# Swapping side chains on a minibinder for a Bacteroidota protein

The starting design is an 80-residue helical minibinder that rests its third and fourth helices, and the loop between them, against the gliding motility-associated C-terminal domain-containing protein of a Bacteroidota bacterium. All structures and binding effects here, however plausible, are computed rather than measured.

Target: MHTINIASTLLVLAPNVFTPNGDGKNDTFTLVVKGAKTFQVSIVNRWGIQIHAWEKGNDMHWDGHTVTGQECSQGVYYYTITGVLENGEAFKQGSLHLMR

Starting design: SPSPEDIATPEEAKEIYEIVAVIGTPESRAKVERIIKRGGGKRALRAARRLYAVYKDNPEHKDVIQEALNEALDDLLAAS

Computed backbone of the complex, before any changes:
Amino acid sequence: MHTINIASTLLVLAPNVFTPNGDGKNDTFTLVVKGAKTFQVSIVNRWGIQIHAWEKGNDMHWDGHTVTGQECSQGVYYYTITGVLENGEAFKQGSLHLMR
Amino acid sequence: SPSPEDIATPEEAKEIYEIVAVIGTPESRAKVERIIKRGGGKRALRAARRLYAVYKDNPEHKDVIQEALNEALDDLLAAS
């Protein structure tokens, strides 16, 4: 029997650091999310100000720019992922380093 | 219709296939061949590189990353 396995919990895979310098290596912060049909991602800076967000499926990367296209400074950022599971909502949080 | 700036060079195509040999499946390779033939190779390269970066830090989750790669490749095929 072959079925698509949906995890009972939210799994989030991400690199710890990205370097958006245009060399093709680690240029984006990419998330792989498993266990949810839909989810929302929010990126906040060290002061808790939301600087980027996305709410839809397969475009699961951040290039280090604000929603208006400005480059974000080097430093620590935080992400929150809210996913819709079979039995309710789940949250996952983490940190990442933007290095230049 | 595919944009000329999305066409992969031979070196870029080789990199896609190298990544797929590590984190992909035979289905992934077939999808990549179709995308490259239709002129979307640079988009396939960007998707492959992003998932390889995740794989490097999460090698124990290769199966999940393979699923994500196939989904990304399917989206590229649907968009063209």

Binder V54, N58, H61, V64, I65 and A68 cover a hydrophobic strand surface formed by target L11, L13 and V32. Binder N58 also hydrogen-bonds to the backbone of target A14, and binder E67 forms a salt bridge with target K34. Along the target's loops, binder R49 meets G24, binder D57 meets P15, and binder R50 lies against T28, T30 and the target's own H61.

Each variant is built from the current lead, initially this design, and compared with it. Swaps always name binder residues.

## V54I

The predicted verdict on V54I is a loss. Valine sits against target L13, T30 and V32. Isoleucine adds just one carbon, yet the variant has no reliable placement on the target, so contacts cannot explain the result.

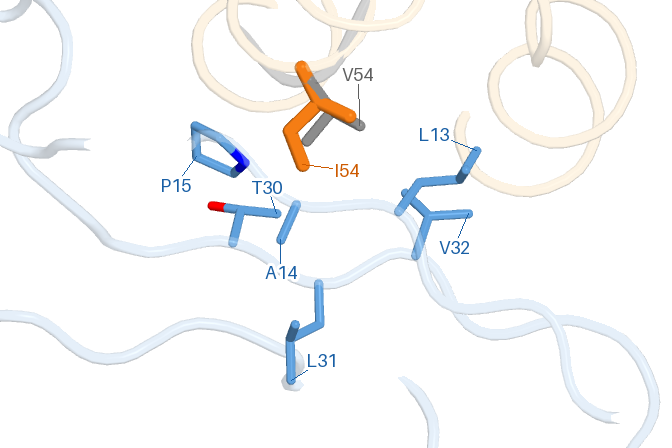
V54I overlaid on the earlier pose near target L13, T30 and V32, with the old side chain gray, the new one orange and target residues blue. Only one of the repeated predictions is pictured each time, with dashes for its possible hydrogen bonds; the text goes by what most predictions agree on, which may be fewer bonds.

## D57W and N58I

If D57W with N58I is tested, it should come out behind the current lead. Tryptophan brings bulk beside target P15, and isoleucine's side chain cannot hydrogen-bond to target A14. Either could hurt, but the modelled arrangement is uncertain.

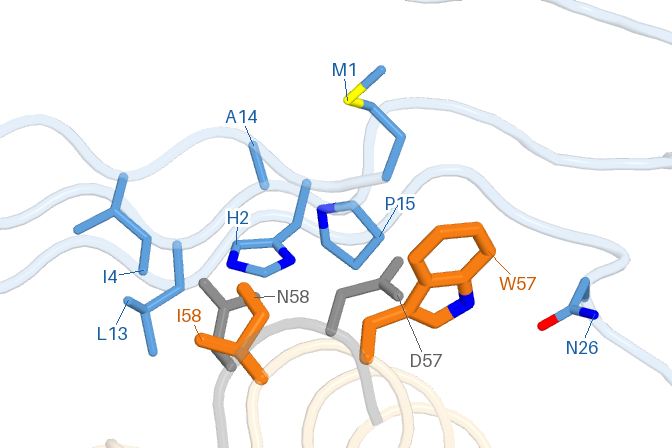
D57W and N58I, with target residues including L13, A14 and P15.

## V54A and H61W

The V54A and H61W variant shows reduced predicted binding. Both original residues touch target L13, and one shrinks while the other grows. That may spoil the fit, though no dependable complex emerges to confirm it.

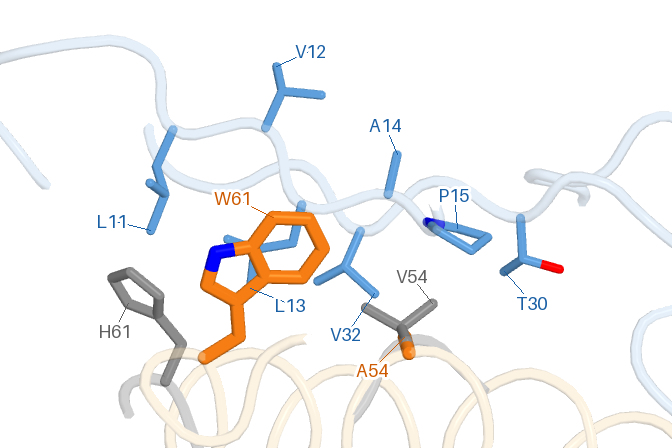
V54A and H61W overlaid on the earlier pose near target L11, L13 and V32.

## N58M and E67D

The likely effect of N58M with E67D is weaker predicted binding. Methionine lacks the amide suited to the backbone of target A14, and aspartate has less reach toward target K34. These remain guesses, since the binder's position is unresolved.

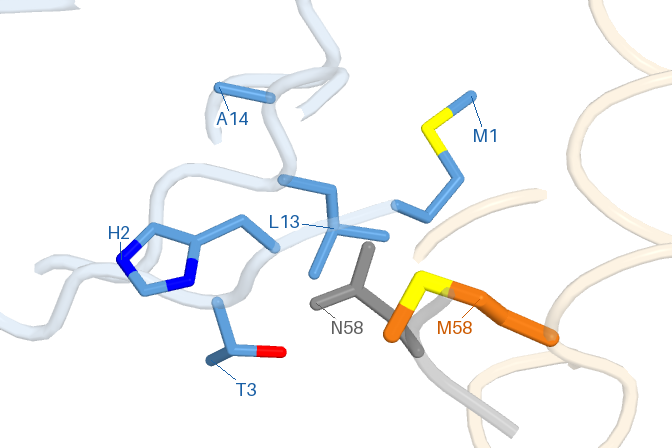
N58M, with target residues including L13 and A14.

## V64A and E67Y

As I read the prediction, V64A with E67Y is a loss for binding. Alanine offers less surface to target L11, L13 and K34, while tyrosine removes the charge that pairs with that lysine. How this variant sits is unclear.

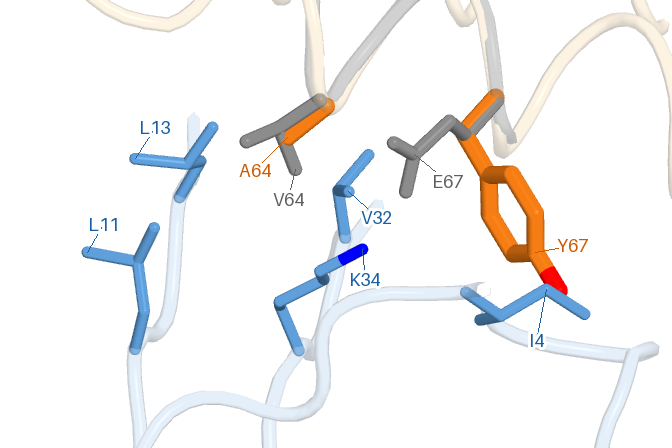
V64A and E67Y overlaid on the earlier pose near target L11, L13 and K34.

## R50Q and A68L

For R50Q with A68L, the computed verdict is a loss. Glutamine shortens the side chain lying across target T28, T30 and H61, and leucine may crowd target V32. No trustworthy pose supports either explanation, and the starting design remains the current lead.

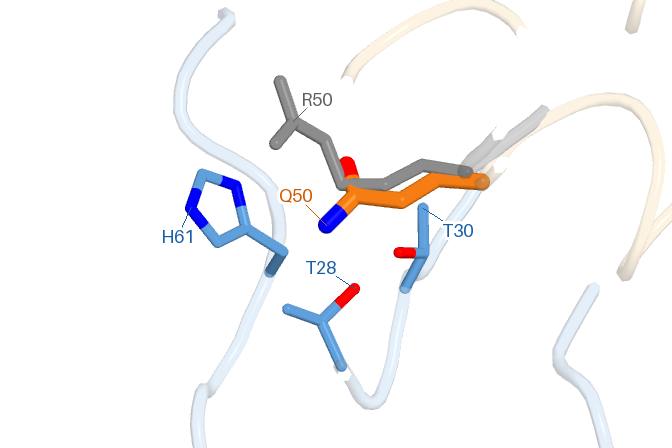
R50Q overlaid on the earlier pose near target T28, T30 and H61.

## R49W and A72M

If R49W with A72M is tested, it should come out far ahead of the current lead. Position 49 moves from target G24 to K25, where an aromatic ring plausibly suits lysine better than another positive charge does. Binder R50 gains a hydrogen bond to target T28, while binder V54 leaves target T30. M72 makes no lasting target contact, but its contribution cannot be separated. Both swaps carry forward.

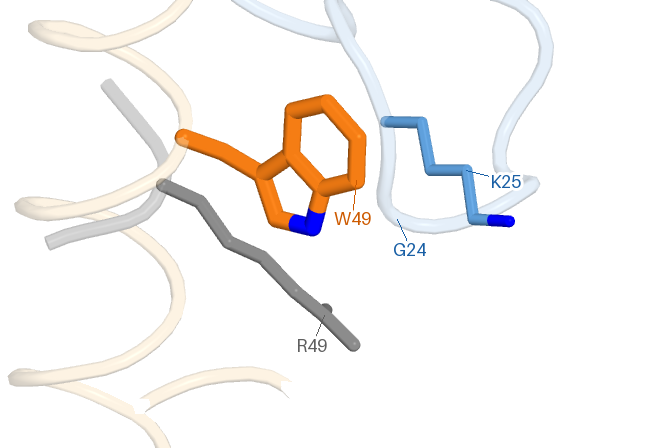
R49W beside target G24 and K25.

## K56L and H61E

The K56L and H61E variant shows sharply reduced predicted binding. Position 56 has no steady target contact either way. Histidine spans target L11 and L13, whereas glutamate keeps only L13 and probably suits this greasy surface poorly. A new salt bridge from binder E15 to target K25 does not compensate.

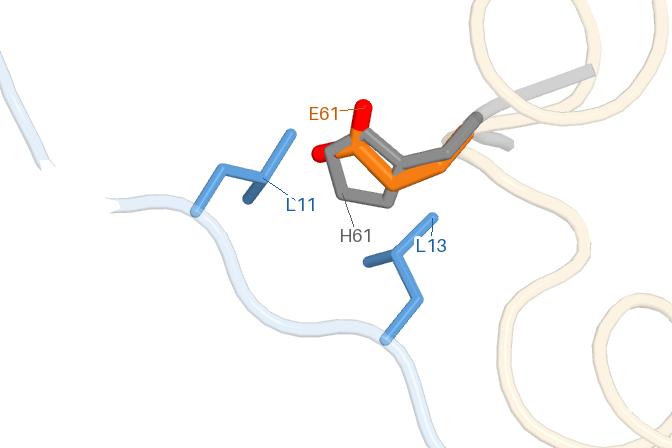
H61E beside target L11 and L13.

## W49R and R50Q

The expected effect of W49R with R50Q is much weaker binding. The pair removes the ring on target K25 and the arginine that hydrogen-bonds to target T28 and H61. The variant finds no convincing placement, suggesting that this loop region is an anchor.

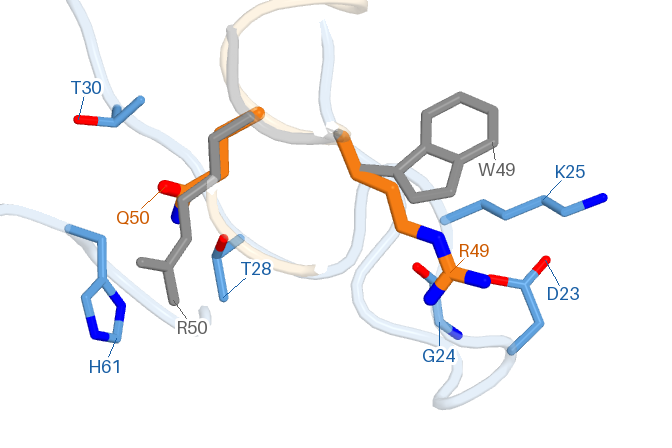
W49R and R50Q overlaid on the earlier pose near target K25, T28 and H61.

## D57N

The way I see it, D57N is a predicted gain. Aspartate touches target P15 and hydrogen-bonds to target N16, while asparagine bonds to the backbone of target A14. Its amide can donate a hydrogen bond, which may suit that backbone better. Binder W49 also gains target N26, and binder V54 gains target P15. The swap joins the current lead.

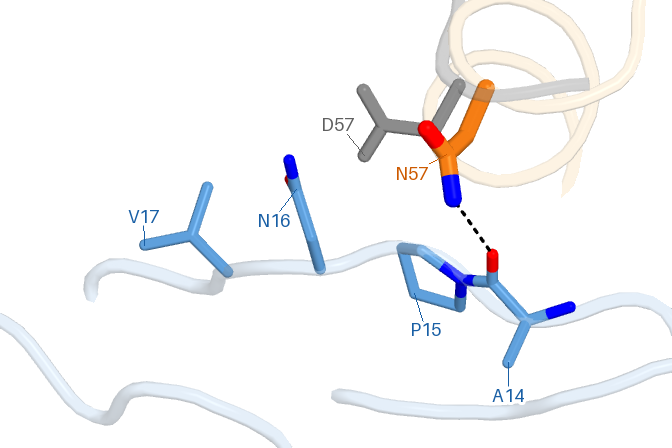
D57N beside target A14, P15 and N16.

## R50A and N58A

R50A with N58A receives a predicted verdict of loss. The alanines give up hydrogen bonds to target T28 and A14, with A50 touching only target T30 and A58 merely grazing target L13. Packing elsewhere on target P15 and N26 also recedes. New contacts, including binder E15's salt bridge to target K25, apparently fall short of covering the cost.

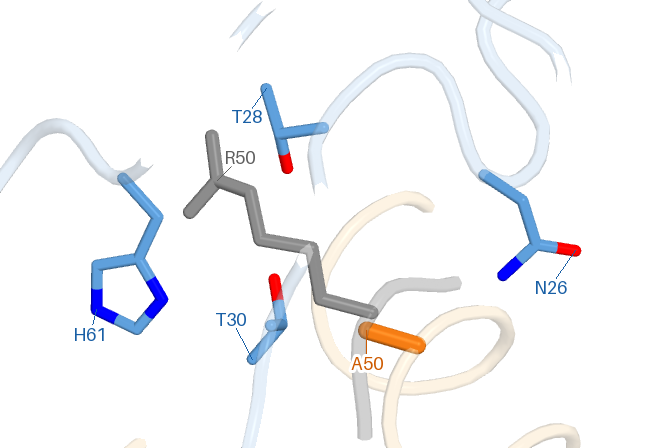
R50A near target T28, T30 and H61.

## E15K and V54L

If E15K with V54L is tested, it should finish far behind the current lead. Lysine puts a like charge near target K25, and leucine branches differently from the valine nestled against target L13, P15 and V32. Repulsion and poor fit are both plausible, but the pose is too uncertain to tell.

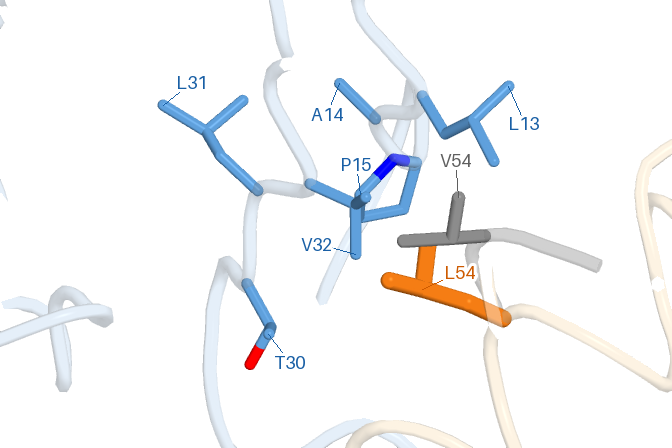
V54L with target L13, P15 and V32.

## W49R and H61N

The W49R and H61N variant shows greatly reduced binding in the model. Arginine trades target K25 and N26 for packing and a backbone hydrogen bond at G24, while asparagine loses target L11. Binder R50's hydrogen bond to target T28 also disappears. Both rings may matter, though their effects are confounded.

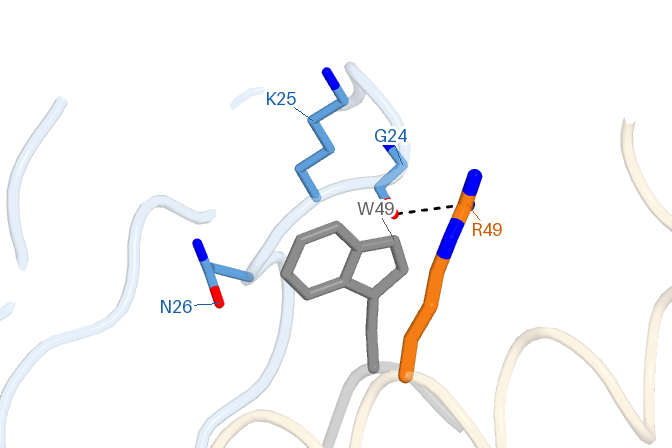
W49R near target G24, K25 and N26.

## A48V and V54I

The likely effect of A48V with V54I is stronger predicted binding. Isoleucine keeps target L13 and P15, drops V32, and adds A14, T30 and L31. V48 has no persistent target contact. Binder E15 forms a salt bridge with target K25 and binder L45 meets target G24, although binder I65 leaves target L13. Both swaps carry forward.

Recall that V54I alone sets the starting design back. V48 or the intervening swaps may let the larger side chain fit, so a swap's value can depend on its background.

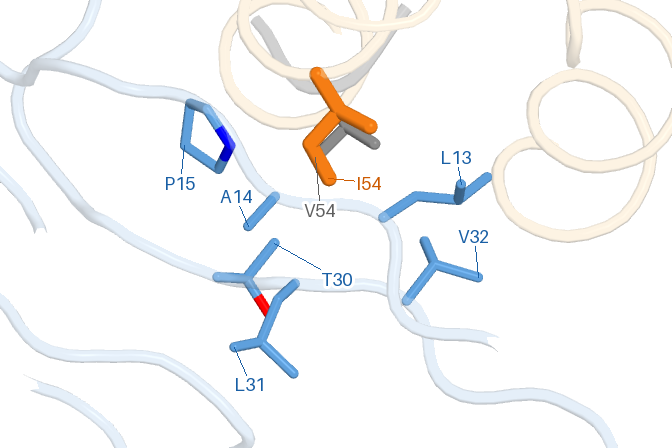
V54I among target L13, A14, P15, T30 and L31.

## L45N

My reading is that L45N is a predicted loss. Leucine rests on target G24, but polar asparagine finds no steady partner. Binder W49 loses target N26 and binder R50 loses target H61. Although other contacts appear, including binder R46 on target G24, leucine seems to seat this end better.

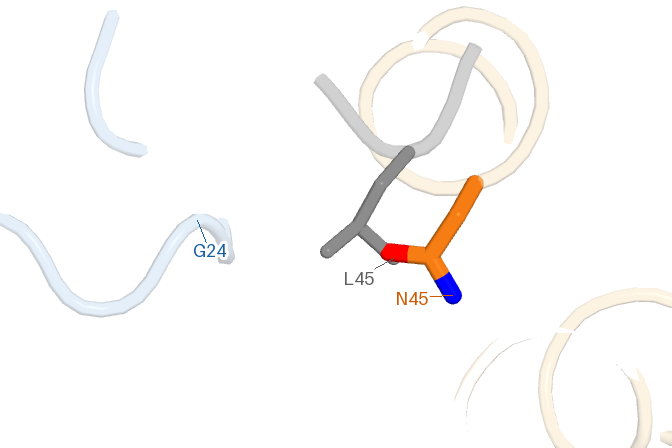
L45N near target G24.

## H61Y and L76I

The computed verdict on H61Y with L76I is a loss. Tyrosine retains target L11 and L13, and position 76 stays off the interface, so local contacts do not explain it. Farther away, packing on target G24, K25 and N26 diminishes, perhaps because the binder shifts.

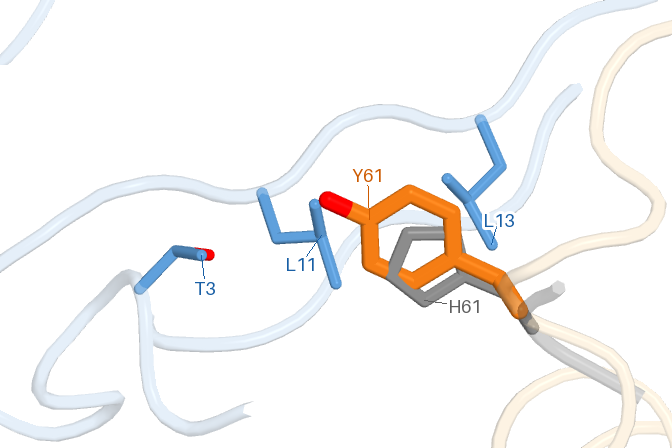
H61Y near target T3, L11 and L13.

## What this target wants from a binder

The best design carries A48V, R49W, V54I, D57N and A72M. It has a confidently modelled interface and is predicted to bind far better than the start.

Final design: SPSPEDIATPEEAKEIYEIVAVIGTPESRAKVERIIKRGGGKRALRAVWRLYAIYKNNPEHKDVIQEALNEMLDDLLAAS

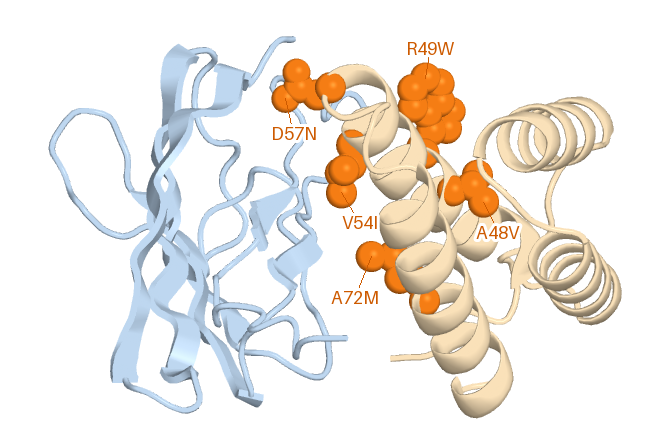
The final complex, with the target pale blue, the binder pale orange and side chains that differ from the start as orange spheres.

The predictions favor a hydrophobic center with well-placed polar groups around it. Binder I54, in the company of V48 and the other retained swaps, covers the area around target L13, P15 and T30. Binder H61, V64 and A68 cover the neighboring strands. Neutral amides at binder 57 and 58 bond to the backbone of target A14, and D57N is the only gain traced to a single swap.

At the target's G24 to N26 loop, the models favor leucine at binder 45 and tryptophan at 49, with arginine at 50 reaching target T28. Binder glutamates 15 and 67 complement target K25 and K34.

The predictions argue against asparagine at binder 45. More tentatively, because the evidence comes from paired swaps, they discourage removing the ring at 49, shortening R50, replacing N58 or H61, putting alanine or leucine at 54, and altering the glutamates that face the target's lysines.